User: The target is a CENP-V/GFA domain-containing protein from Pseudomonadota.

Target sequence: MTAPAAVHQGSCLCGGVRYETTAPLQGASHCHCSMCRKAHGAAFGSYGSVLREHHRFVSGQGLVRTYRSSPQVTRTFCSVCGSPLLWHSEGAHADWVAVPLGTLDTAYDAPPQKHIHVASKAAWVVICDGFRQESEG

Starting antibody Fv, with heavy (H:) and light (L:) chains each numbered sequentially: VH: EVQLVESGGGLVQPGGSLRLSCAASGFDLLFYQMHWVRQAPGKGLEWVAYINPLVSETSYADSVKGRFTISADTSKNTAYLQMNSLRAEDTAVYYCARGLKQGNFYMAYWGQGTLVTVSS VL: DIQMTQSPSSLSASVGDRVTITCRASQSISNLVAWYQQKPGKAPKLLIYSYRILLSGVPSRFSGSRSGTDFTLTISSLQPEDFATYYCQQLYWSENLWTFGQGTKVEIK

Model: All structures and outcomes here are computed, by modelling each interface and assessing it, rather than measured.

User: The first trial is L:S30->G. The serine hydrogen-bonds to target Q9 and rests against it. What happens?

Model: The variant underperforms the starting design in silico and has no reliable pose. Glycine has no side chain to offer Q9, and may also loosen the loop.

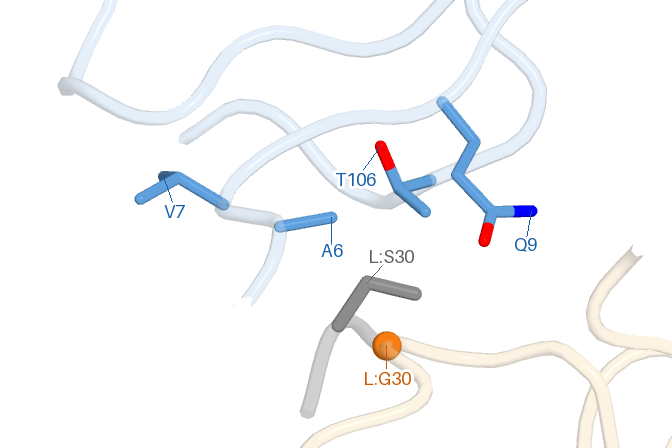
L:S30->G near target Q9 and T106, with the old side chain gray, the new one orange and target residues blue. Dashes in these pictures mark polar contacts in a single prediction; some don't hold up in repeat predictions, and the text doesn't count them.

User: What about H:F105->E, replacing a ring that lies against target R18?

Model: It is a far poorer predicted binder, with no dependable placement. Glutamate could in principle pair with arginine, but the flat ring probably matters more, and target D105 nearby may repel an acid.

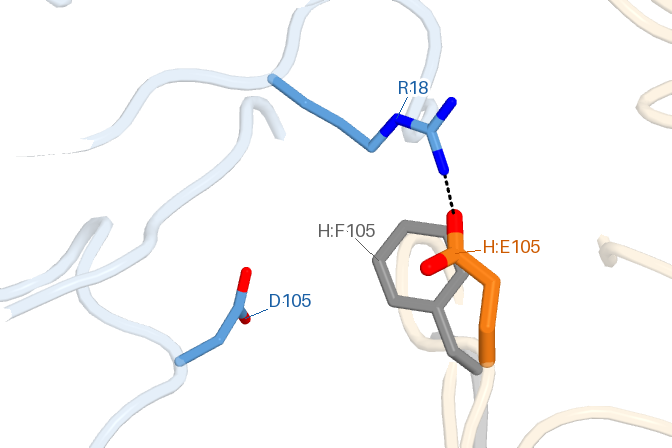
H:F105->E beside target R18 and D105.

User: H:V55 nestles against target G16, L63 and V80. How does H:V55->L fare?

Model: The swap is predicted to be very harmful, and the pose becomes uncertain. Leucine is still hydrophobic, so this patch seems to need valine's compact shape.

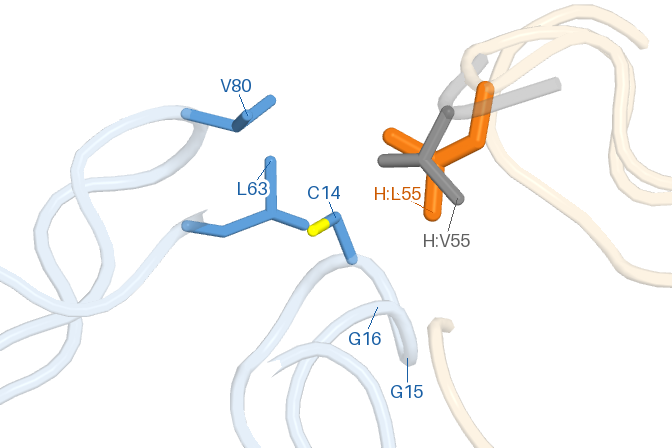
H:V55->L with target G16, L63 and V80.

User: Next is H:Y50->I. The tyrosine hydrogen-bonds to target R18.

Model: This is a poorer predicted binder, without a trustworthy pose. Isoleucine cannot make that bond and lacks the ring, and either loss could be responsible.

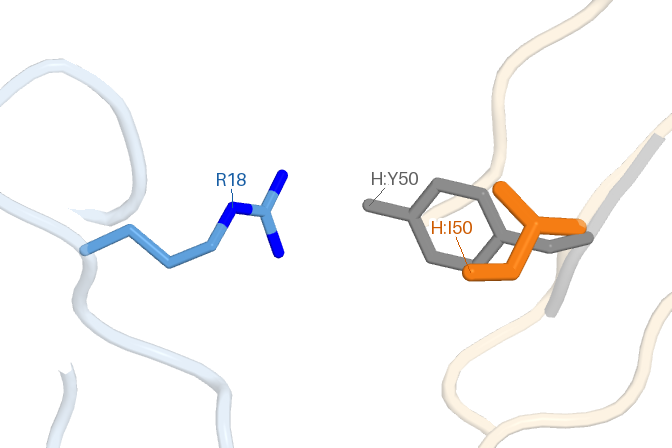
H:Y50->I beside target R18.

User: And H:N52->S, where the asparagine hydrogen-bonds to the backbone of target C14?

Model: It underperforms badly in silico, and no convincing complex emerges. Serine is polar too, but may be too short to stand in for the amide.

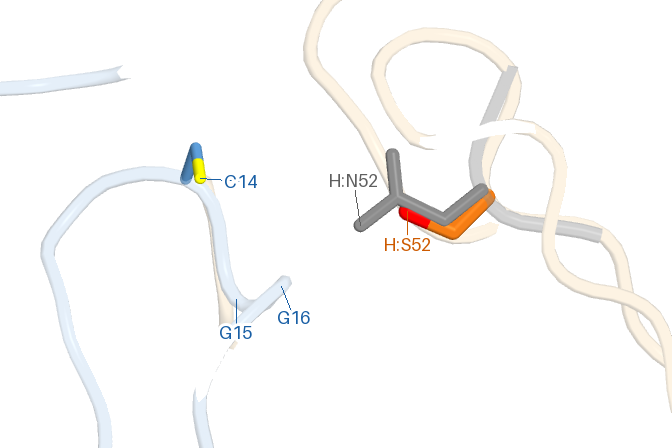
H:N52->S near target C14, G15 and G16.

User: Consider H:V55->A / H:G103->S. The valine contacts target G16, L63 and V80, while the glycine only grazes target S11, L13, C14 and G15.

Model: Together they are predicted to be very harmful, leaving the pose unresolved. Alanine may underfill the hydrophobic patch and serine may crowd the loop, but their effects cannot be separated.

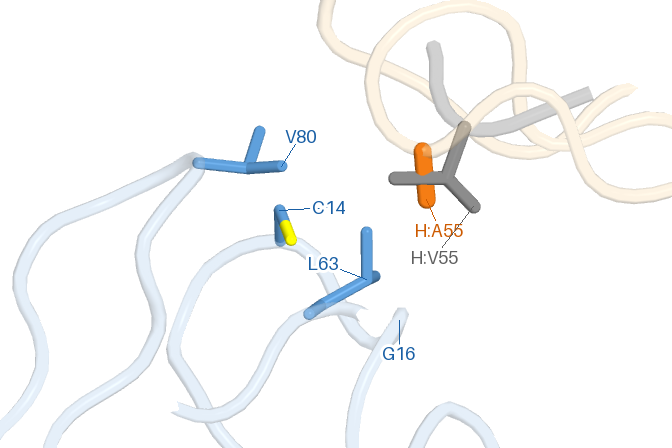
H:V55->A with target G16, L63 and V80.

User: What does H:F105->Q / L:L32->N do? The phenylalanine sits against target R18, and the leucine against target Q9, D105 and T106.

Model: It gives a much poorer predicted binder with no reliable pose. Both swaps trade a nonpolar packing surface for an amide, so either or both could be the cause.

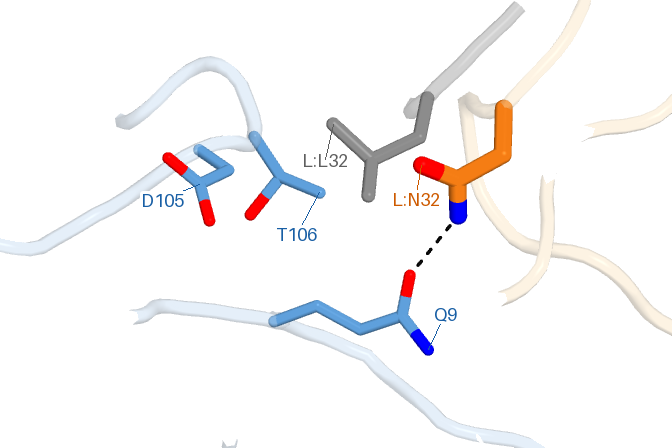
L:L32->N among target Q9, D105 and T106.

User: How about H:G103->L alone, at the glycine that skims target S11 and L13 through G15?

Model: The variant underperforms in silico and cannot be placed with confidence. Light contact need not mean spare room: the loop may depend on glycine's small size or backbone flexibility.

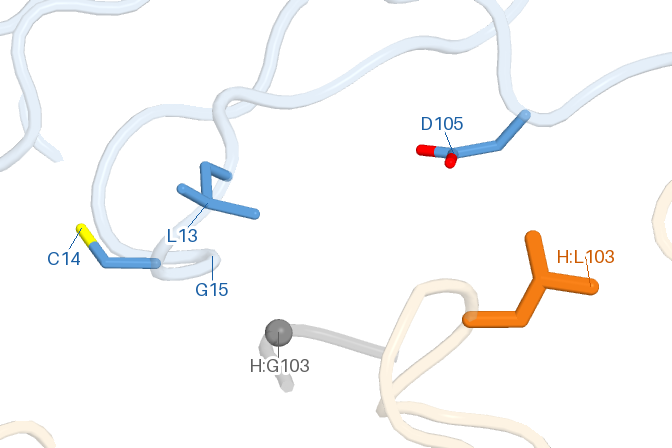
H:G103->L, overlaid on the earlier design's pose, near target L13, C14, G15 and D105.

User: Now take H:G103->R / L:L32->Y, changing that same glycine and the leucine against target Q9, D105 and T106.

Model: The pair is predicted to be strongly harmful, and the pose is uncertain. Both add bulk, so crowding is plausible, though neither can be singled out.

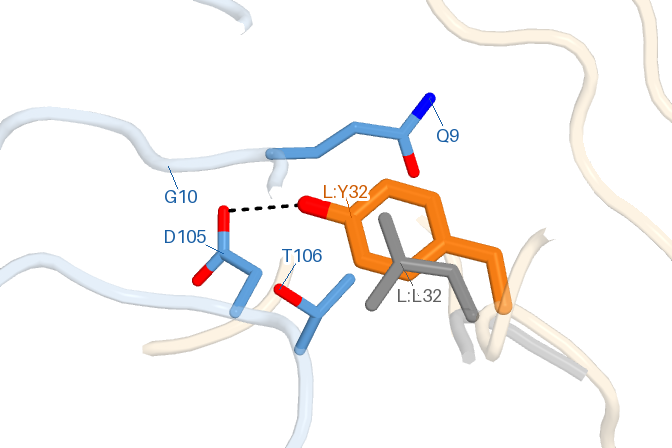
L:L32->Y among target Q9, G10, D105 and T106.

User: What about H:N52->D, at the asparagine bonded to the backbone of target C14?

Model: It is a far poorer predicted binder, lacking a credible pose. Aspartate matches asparagine in size but is charged and cannot donate a side-chain hydrogen bond. Alongside the serine result, this suggests the site needs a donor with the right reach.

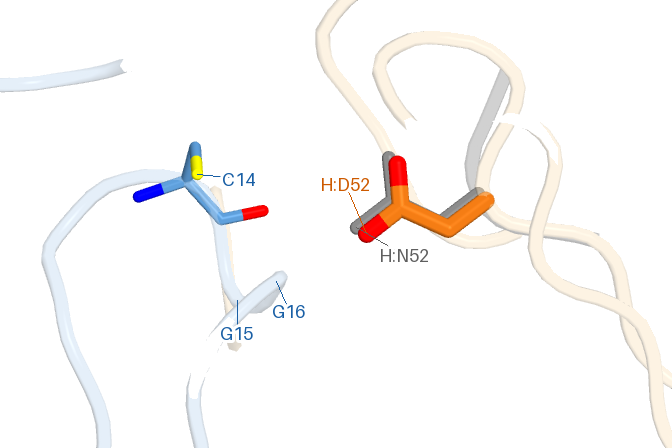
H:N52->D, overlaid on the earlier design's pose, near target C14, G15 and G16.

User: The next trial is H:F105->D / L:S50->H. The ring lies on target R18, and the serine hydrogen-bonds to the backbone of target A107.

Model: This underperforms by a wide margin in silico, with no dependable pose. Losing the ring could be enough, as the glutamate trial suggests, so histidine's own effect is unknown.

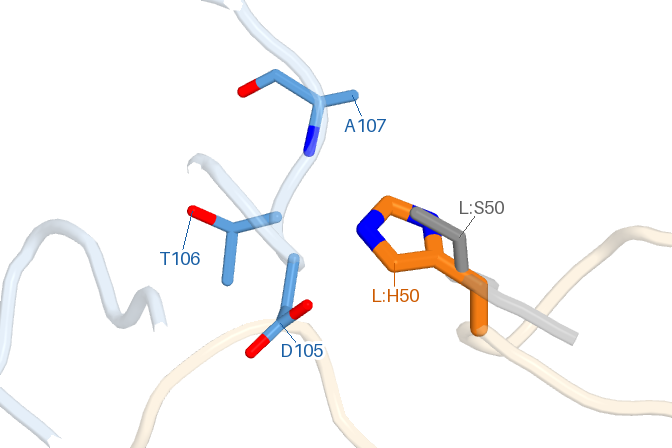
L:S50->H near target D105, T106 and A107.

User: And L:N31->D / L:S50->P? The asparagine rests on target T106, and the serine bonds to the backbone of target A107.

Model: The pair outperforms the starting design in silico and becomes the best design so far. L:D31 stays against T106 and now hydrogen-bonds to the A107 backbone, while L:P50 makes no lasting target contact. Aspartate is a good acceptor for a backbone NH, and proline may stiffen its loop, but the credit cannot be divided.

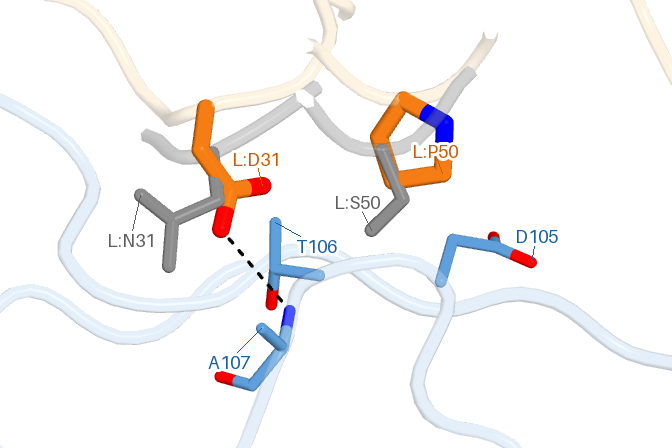
L:N31->D / L:S50->P near target D105, T106 and A107.

User: Building on that, what does L:Y92->S do? The tyrosine hydrogen-bonds to the backbone of target P4.

Model: It is predicted to be harmless but no improvement, so the tyrosine stays. The serine has no steady target contact, and L:S30 stops packing against target Q9. Meanwhile H:F105 gains contact with target S11 and G15, and the L:W93 backbone hydrogen-bonds to target R18. These shifts may offset one another.

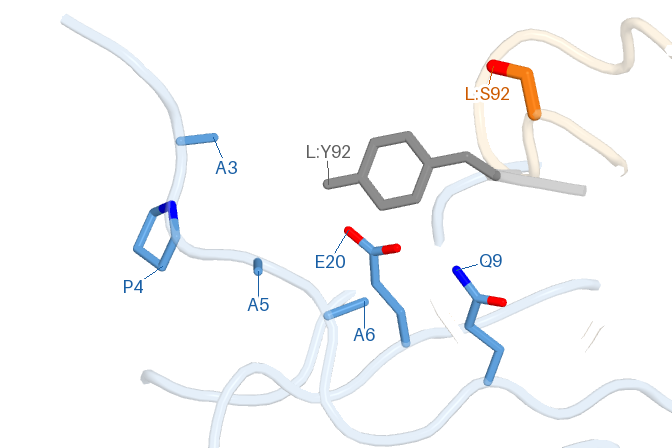
L:Y92->S near target P4, A6, Q9 and E20.

User: How does H:E57->S / H:G103->H fare? The glutamate forms a salt bridge with target R18 and a hydrogen bond with target S59, and the glycine brushes target S11 and L13 through G15.

Model: It is a much poorer predicted binder than the best design so far. H:S57 has no persistent target contact, H:H103 only grazes target D105, and H:Q102 loses its packing on target C14. The missing salt bridge and a displaced loop could both contribute.

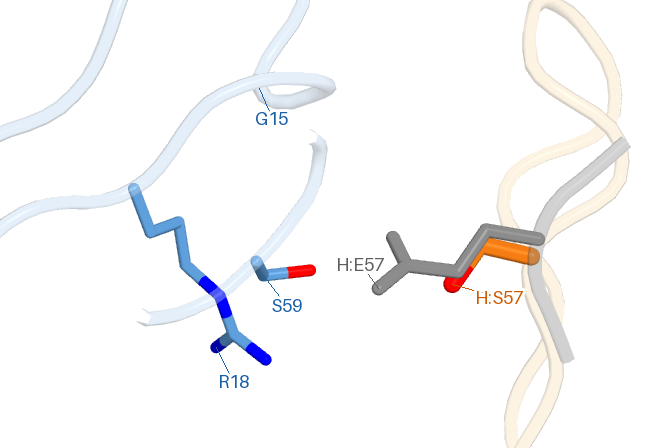
H:E57->S near target G15, R18 and S59.

User: What about L:W93->F? The tryptophan lies against target Q9, G10, R18 and D105.

Model: The swap is predicted to be helpful and joins the best design so far. Phenylalanine keeps those contacts, and its backbone now hydrogen-bonds to Q9. The smaller ring probably lets the loop settle closer.

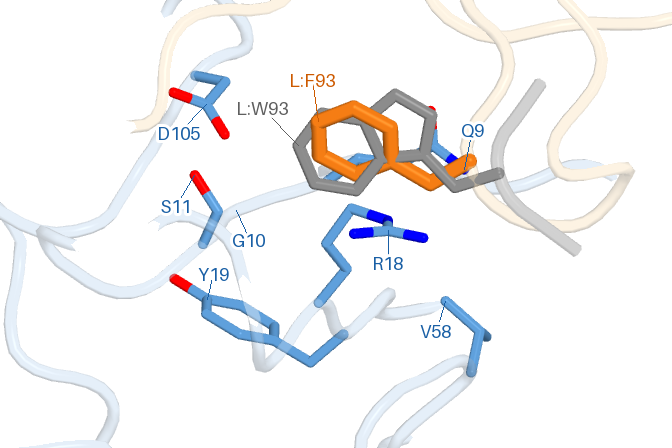
L:W93->F among target Q9, G10, R18 and D105.

User: And H:F105->Y, adding a hydroxyl to the ring on target R18?

Model: It underperforms the best design so far in silico. Tyrosine keeps the R18 contact and hydrogen-bonds to the backbone of target G15, and L:S94 gains packing on target V58. However, the L:F93 backbone bond to target Q9 disappears. Accommodating the hydroxyl may shift the interface at a cost greater than the gains.

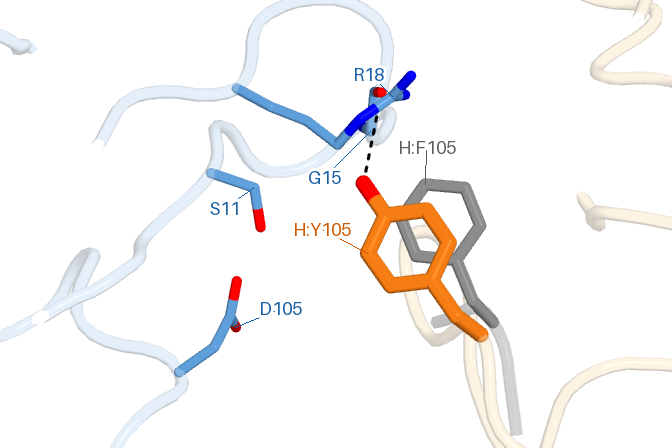
H:F105->Y near target S11, G15, R18 and D105.

User: What happens with L:S94->R? In the best design so far, the serine hydrogen-bonds to target E20.

Model: This is a better predicted binder, and the swap is kept. Arginine forms a salt bridge with E20 and reaches the backbone of target P4 with a hydrogen bond. These gains apparently outweigh sitting close to the like charge of target R56.

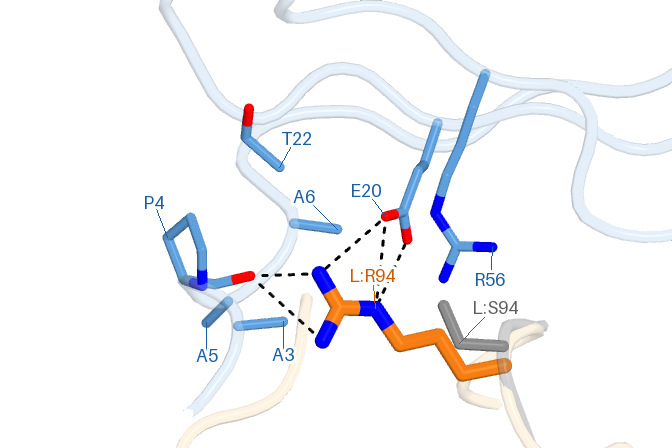
L:S94->R near target P4, E20 and R56.

User: Which design comes out best overall?

Model: The one carrying L:N31->D / L:S50->P / L:W93->F / L:S94->R. It far outperforms the starting design in silico, and its interface is modelled with confidence.

Final sequence: VH: EVQLVESGGGLVQPGGSLRLSCAASGFDLLFYQMHWVRQAPGKGLEWVAYINPLVSETSYADSVKGRFTISADTSKNTAYLQMNSLRAEDTAVYYCARGLKQGNFYMAYWGQGTLVTVSS VL: DIQMTQSPSSLSASVGDRVTITCRASQSISDLVAWYQQKPGKAPKLLIYPYRILLSGVPSRFSGSRSGTDFTLTISSLQPEDFATYYCQQLYFRENLWTFGQGTKVEIK

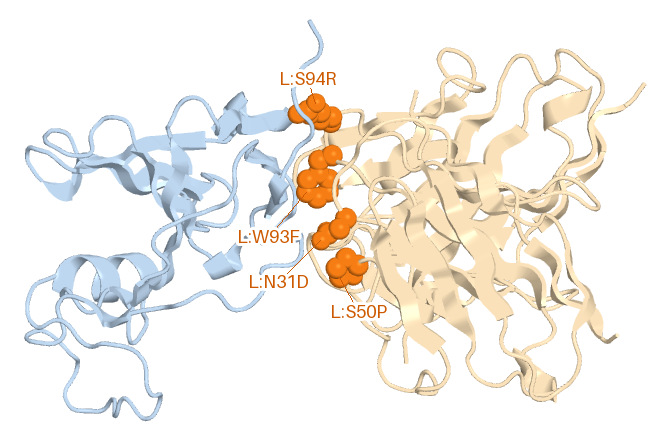
The whole final complex, with the target pale blue, the binder pale orange and side chains that differ from the start as orange spheres.

User: What does this target want from a binder?

Model: The predictions favor surrounding target R18 with rings and polar partners: phenylalanines at H:105 and L:93, a salt bridge from H:E57 and a hydrogen bond from L:N96. They also favor keeping H:Y50, although its bond to R18 is not evident in the final model.

Along target L13 to G16, they favor an amide at H:52 for the C14 backbone and glycine at H:103, whose backbone bonds to L13 in the final model. Compact H:V55 suits the patch of target G16, L63 and V80. H:Q33, H:L54 and H:Q102 also contact this region but are untested.

On the light chain, the preferred set is a small polar L:S30 for target Q9, L:D31 for the target A107 backbone alongside L:P50, and a long, positive L:R94 for target E20. L:L32 packs against target Q9, D105 and T106, though it is only ever swapped in pairs, and the untested L:R52 pairs with target D109. L:Y92 touches the target but appears replaceable.

The predictions argue against acids or an added hydroxyl at H:105, resizing H:V55, shortening or charging H:N52, and adding bulk at H:G103. Even a conservative swap or a new hydrogen bond can lower predicted binding if it disturbs the fit around it.